The starting design was an 87-residue minibinder whose first strand lay alongside a strand of its target, a putative endonuclease from Flavobacterium saliperosum.

Target sequence: MKPGFIYIITNKNNTTLYIGVTSNLPKRITEHIEKRFNDSFSARYNLNKLVYYEAFQMIGDAIAREKQLKAGSRAKKMALINGMNPDWKDLYEDIKDVMWF

Starting binder: QKELFEEVELKMIIEGKRVKLRVFKVKDKKLAERFLEIAKKSKNSKEDVIKVLEELGVKLENVENVIVKPSKKPDVPAFVYVIEKLQ

In silico complex, binder last:
């Protein structure tokens, strides 16, 4: 069984949203911060502030959720963020040292 | 108590449910071994982990799941994750 996460990252001004999926959320966000991937969109727009995530026991369910969110409206993404993280804080500091599952 | 463990609390969504994730960074080696032994050998590991936490003065509500993981961090030999349902 391989767990999965969907996540939303944004820029400093909260204007551009990026949806991603990963099996290791802290590592993936560190890679965004350090701009280590060939994902030119997130690096190009300085998208590294983690504002939302959901966990799944199976990566396949996370992938399905990612597709659902990418197909949805910006308003739907905003509603998810506002429901979990109304202050749009960077959530990375909360998870980086404690999310080891 | 702070010498035995530290607690961090996160809100998150697991499988579409809003939960409170309480993370206990177990710093004391003997306490960590106790949790890890429970997780490895106990038939009722959820209940037994809860009992140990309650002995330590931790108040728990609406526990859906408990996960115990060893850690390679020398100052935190184990993590105990308690998932509590949010209302």

Binder I13 and E15 made backbone hydrogen bonds with target A55, while binder M12 rested on target Y53. Binder V8, L10, V23, F79 and Y81 met the target's C-terminal tail, from D94 to F101, and binder K73 formed a salt bridge with target D97. Every structure and outcome here was computed, and none was measured.

## Variant 1

We began with K11E, which reversed the charge of a binder residue that only grazed target Y53 and M84. It was predicted to be neutral, and the starting design remained the incumbent. Glutamate stayed equally peripheral, suggesting that charge mattered little here.

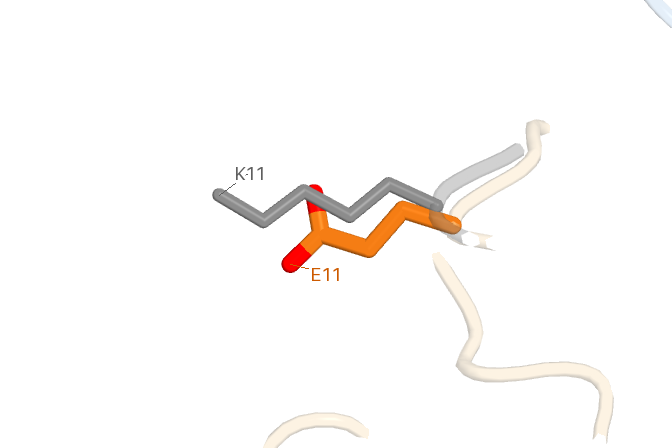
K11E is shown with the old side chain gray and the new orange; target residues, blue in other close-ups, are too distant to appear. Only one of the repeated predictions is pictured each time, with dashes for its possible hydrogen bonds; the text goes by what most predictions agree on, which may be fewer bonds.

## Variant 2

V8L+L10M+I13F+F79I changed binder residues that touched target V98, D94, E54 and W100, respectively. The combination was computed to be strongly unfavorable and was dropped. No reliable pose emerged, so contacts could not explain the loss.

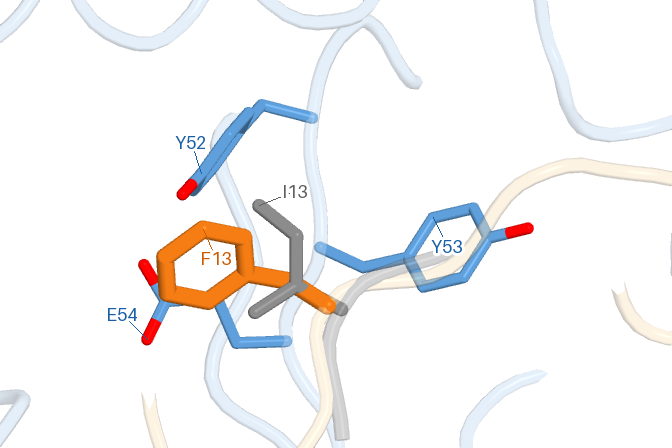
I13F is shown by target Y52, Y53 and E54, with the variant superimposed on the earlier design's pose.

## Variant 3

L21W enlarged a residue on the binder's second strand that had no consistent target contact. It was predicted to be deleterious, and the incumbent stayed. The pose was uncertain; perhaps tryptophan lacked room among these particular neighbors.

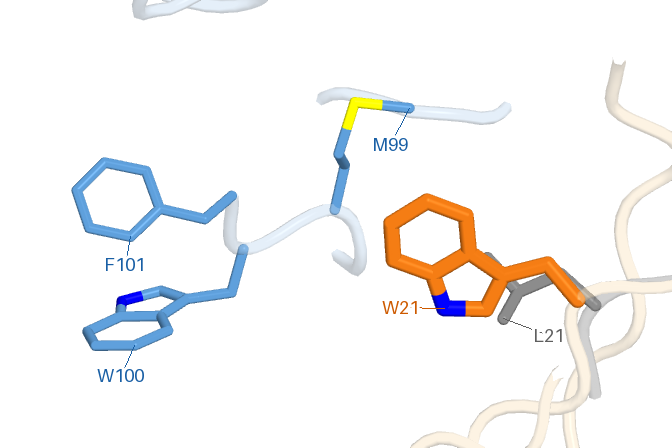
L21W is shown with target M99, W100 and F101.

## Variant 4

In K2S+I14L, the old loop lysine had no lasting contact, and the first-strand isoleucine only brushed target A55. The modelled interaction got stronger, and both replacements were kept. Binder L14 settled against target A55, F56 and F101, although binder K73 lost its salt bridge. Better hydrophobic packing was a plausible cause, but neither replacement was tested alone.

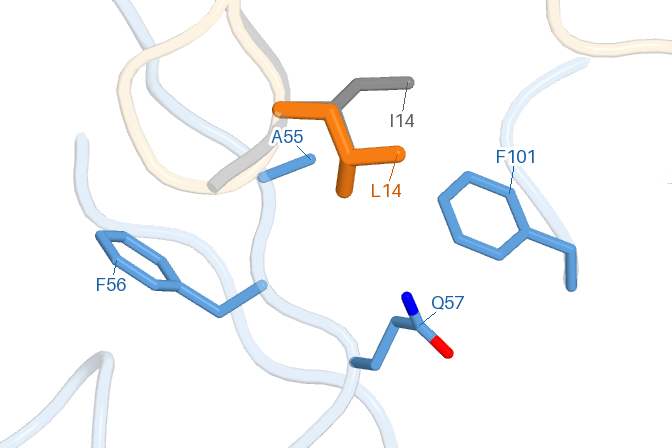
I14L appears with target A55, F56, Q57 and F101.

## Variant 5

M12V shortened a first-strand side chain that lay against target Y53, A55 and F101. It was predicted to be beneficial and was carried forward. Valine touched target Y53 and W100, and binder I13 gained target M84. A compact, beta-branched residue probably suited both the strand and the space between these rings.

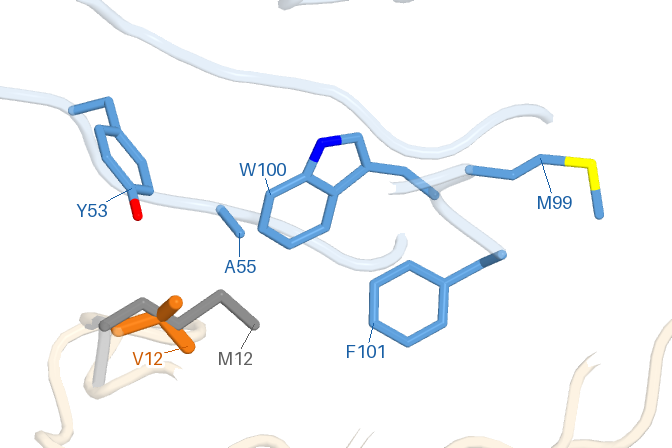
M12V appears with target Y53, A55, W100 and F101.

## Variant 6

Next came K11E+E15G+L21A+V76N. Binder E15 had engaged target F56 and Q57, and L21 target W100; K11 and V76 made little or no contact. The set was computed to be unfavorable and was discarded. Glycine kept the backbone bond to target A55 but lost F56 and Q57, which may have contributed.

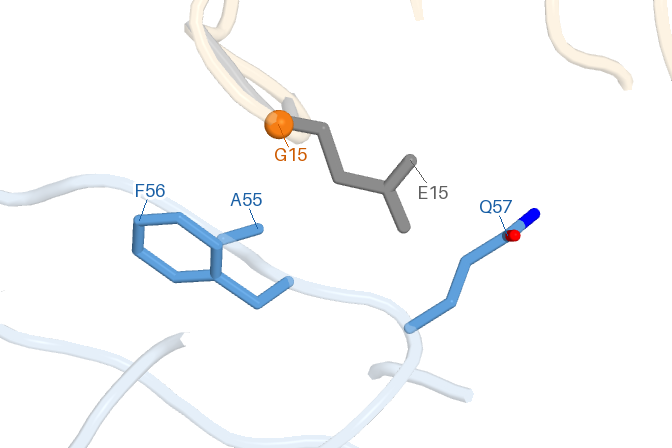
E15G is shown with target A55, F56 and Q57.

## Variant 7

I13Y put an aromatic ring where isoleucine had nestled against target Y52, E54 and M84. The modelled interaction got much weaker, so isoleucine stayed. Tyrosine preserved the backbone pairing and the contacts with target Y52 and E54, but lost M84. Its long, flat side chain probably fitted this patch poorly.

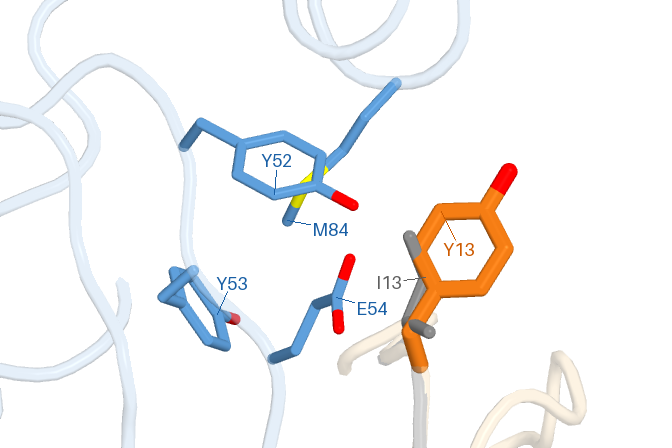
I13Y appears with target Y52, Y53, E54 and M84.

## Variant 8

K11F+E15D+L21W+I83N again changed the residues touching target F56, Q57 and W100, plus two that skimmed target Y53 and F101. It was predicted to be damaging and was set aside. Binder D15 lost target F56 and sat near target D61, while binder W21 traded target W100 for A55 and F101. Repulsion between the aspartates was one possible cost.

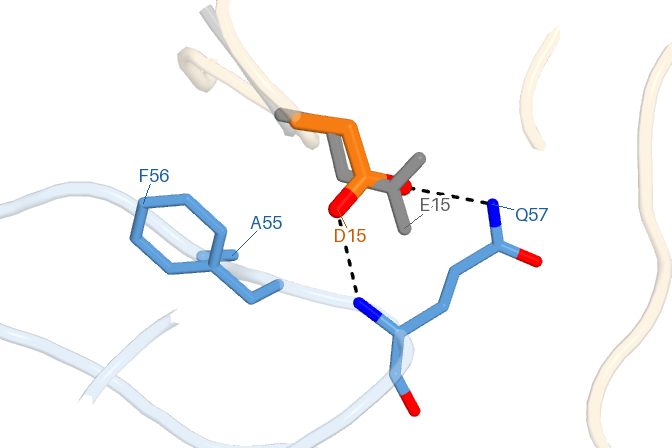
E15D is shown with target A55, F56 and Q57.

## Variant 9

Then came E15N+L21W+S71A+Y81N. Binder E15 had touched target F56 and Q57, L21 target W100, and Y81 target M99 and F101; S71 had no stable partner. This variant was computed to be favorable and became the incumbent.

Binder N15 hydrogen-bonded to target A55 and Q57 without carrying a negative charge. Binder W21 lay against target W100 and F101, and binder N81 bonded to the backbone of target M99 and W100. Shrinking position 81 may have made room for the tryptophan, though no single replacement could be credited.

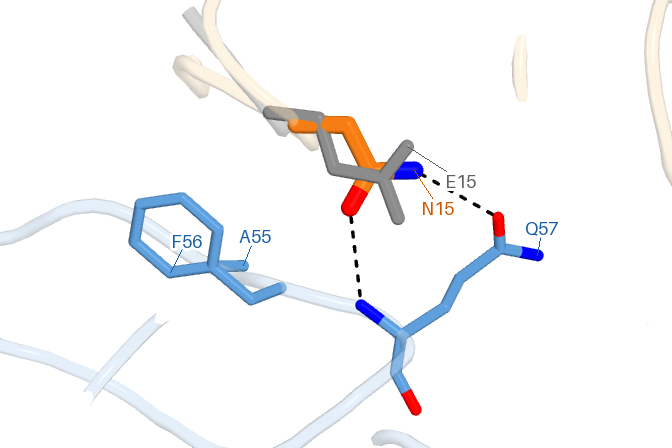
E15N is shown with target A55, F56 and Q57.

## Variant 10

I13Y+L14V+K73R+F79Y altered two first-strand residues covering target Y52, E54, A55, F56, M84 and F101, and two facing target D97 to M99. It was predicted to be severely damaging and was dropped. Binder Y13 lost target Y52 and M84, and V14 merely grazed target A55. Poorer strand packing was the likely cause, consistent with I13Y alone.

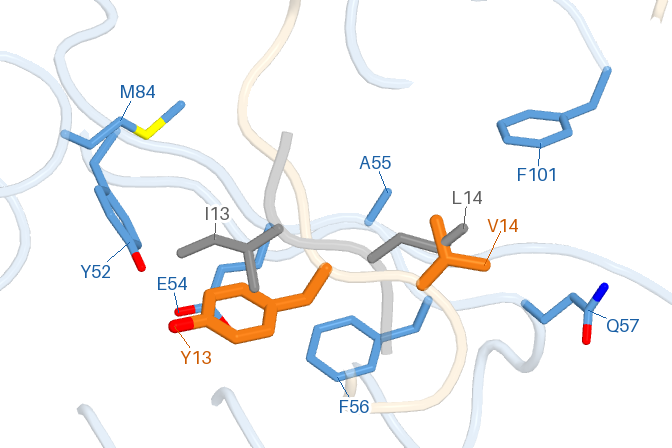
I13Y+L14V appears with target Y52, E54, A55, F56, M84 and F101.

## Variant 11

L14F+F79M replaced the leucine against target A55, F56 and F101 and the phenylalanine against target D97, V98 and M99. The modelled interaction got weaker, leaving the incumbent in place. Binder F14 exchanged target F101 for Q57, and M79 kept only target V98. Either change could have loosened the hold on the tail.

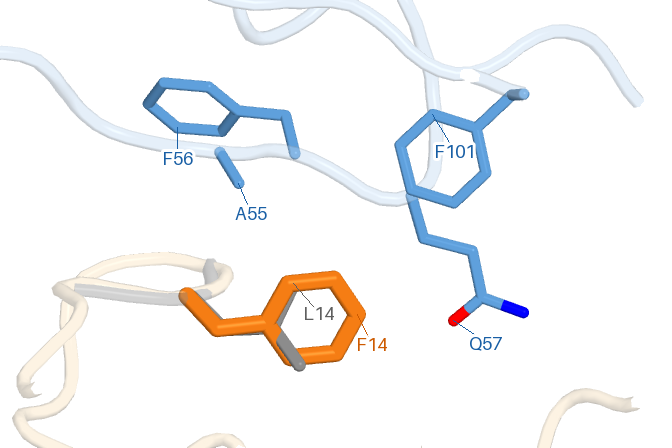
L14F appears with target A55, F56, Q57 and F101.

## Variant 12

In L10R+R18Q+I67F+A71I, the old residues touched target W100, M84, F101 and, faintly, M99, respectively. The variant was predicted to be deleterious and was not kept. Those contacts survived, and binder R10 added a bond to the backbone of target D94, while binder N81 lost its bond to target M99. The contacts offered no clear explanation.

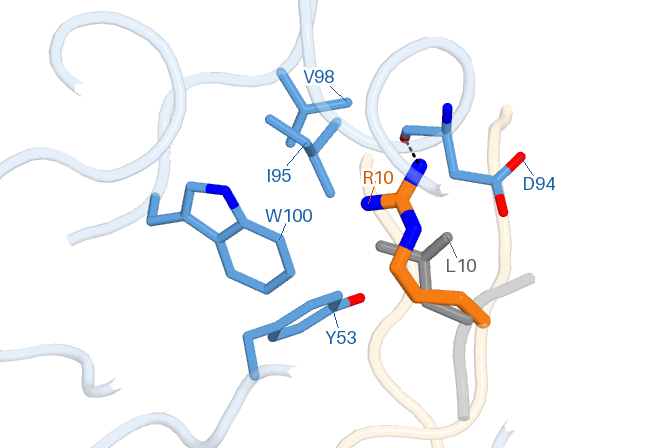
L10R is shown with target Y53, D94, I95, V98 and W100.

## Variant 13

V12F enlarged the binder residue sitting against target Y53 and W100. It was computed to be highly unfavorable, and valine remained. Phenylalanine touched target Y53 and A55 but lost W100, and binder I67 and N81 also lost tail contacts. As with methionine, the extra bulk probably kept the target's tail from seating well.

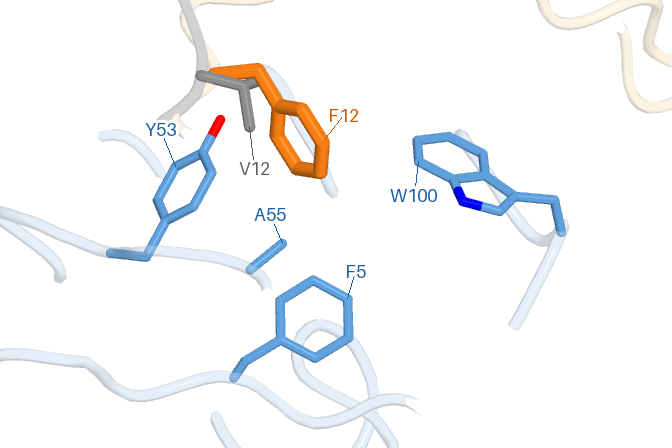
V12F appears with target F5, Y53, A55 and W100.

## Variant 14

L10V trimmed a first-strand side chain resting on target W100. The modelled interaction got weaker, so leucine stayed. Valine made only glancing contacts there, and binder I13 and R18 both lost target M84. Unlike position 12, this site seemed to need leucine's reach.

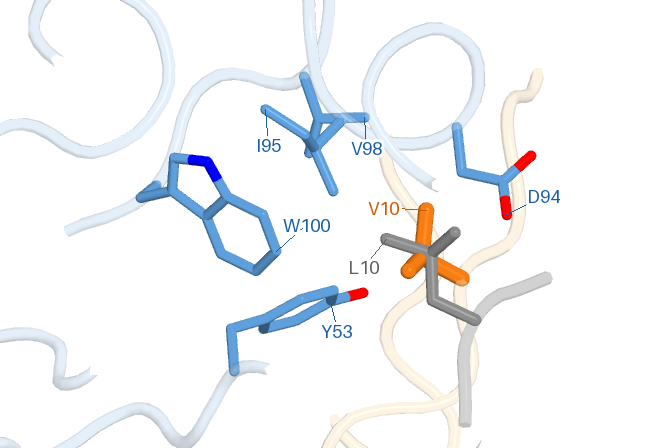
L10V is shown with target Y53, D94, I95, V98 and W100.

## Variant 15

V8K placed a positive charge where valine had only brushed target D94. It was predicted to be advantageous and joined the incumbent. Lysine hydrogen-bonded to the backbone of target D94 and formed a salt bridge with target D97, which also paired with binder K25. A long, basic side chain likely complemented this acidic stretch.

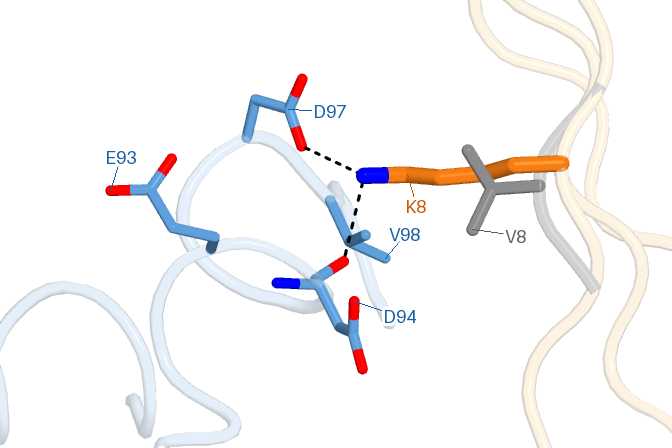
V8K appears with target E93, D94, D97 and V98.

## Variant 16

L14M+P70Y changed the leucine against target A55 and F56 and a third-strand proline that skimmed target M99. The pair was predicted to be strongly deleterious and was discarded. Binder M14 lost target F56, and Y70 found no lasting partner. Lost packing or the loss of proline's rigidity could have been responsible.

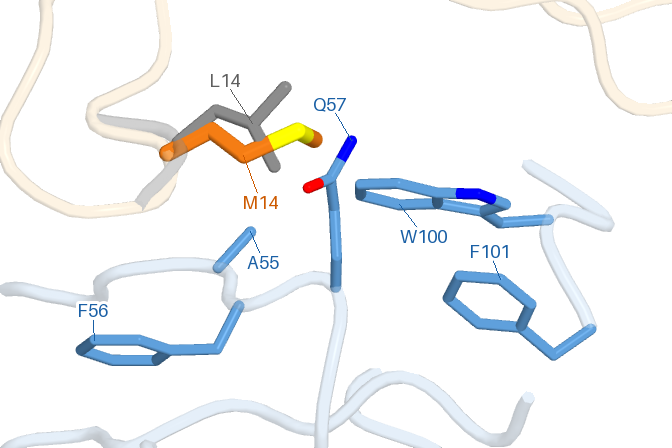
L14M is shown with target A55, F56, Q57, W100 and F101.

## The overall best design

The best design was variant 15, which carried K2S+V8K+M12V+I14L+E15N+L21W+S71A+Y81N. Its modelled interaction was much stronger than the starting design's, and its interface was predicted with confidence.

Final binder: QSELFEEKELKVILNGKRVKWRVFKVKDKKLAERFLEIAKKSKNSKEDVIKVLEELGVKLENVENVIVKPAKKPDVPAFVNVIEKLQ

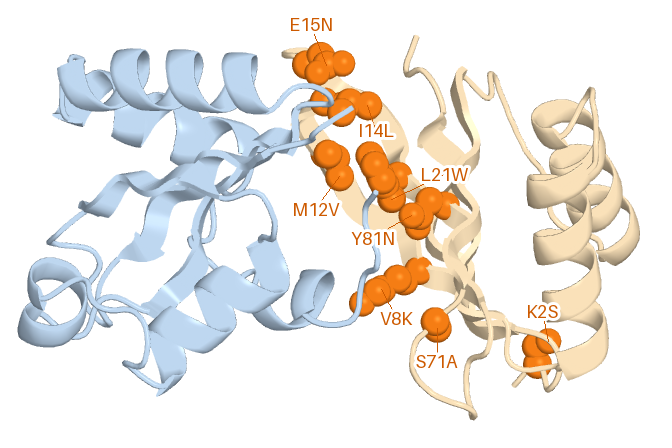
The final complex is shown with the target pale blue, the binder pale orange and the side chains that differ from the start as orange spheres.

So what did this target want? The predictions favored a binder strand paired with the backbone of target A55 and carrying closely sized aliphatic side chains: leucine at 10, valine at 12, isoleucine at 13 and, on less direct evidence, leucine at 14. They also favored lysine at binder position 8, facing target D94 and D97. As a group, they supported a neutral hydrogen-bonding residue at 15 beside target Q57, with tryptophan at 21 and asparagine at 81 holding the target's tail, alongside the retained binder F79.

The predictions argued most clearly against aromatic bulk at binder positions 12 and 13, shortening position 10, and introducing tryptophan at 21 on its own.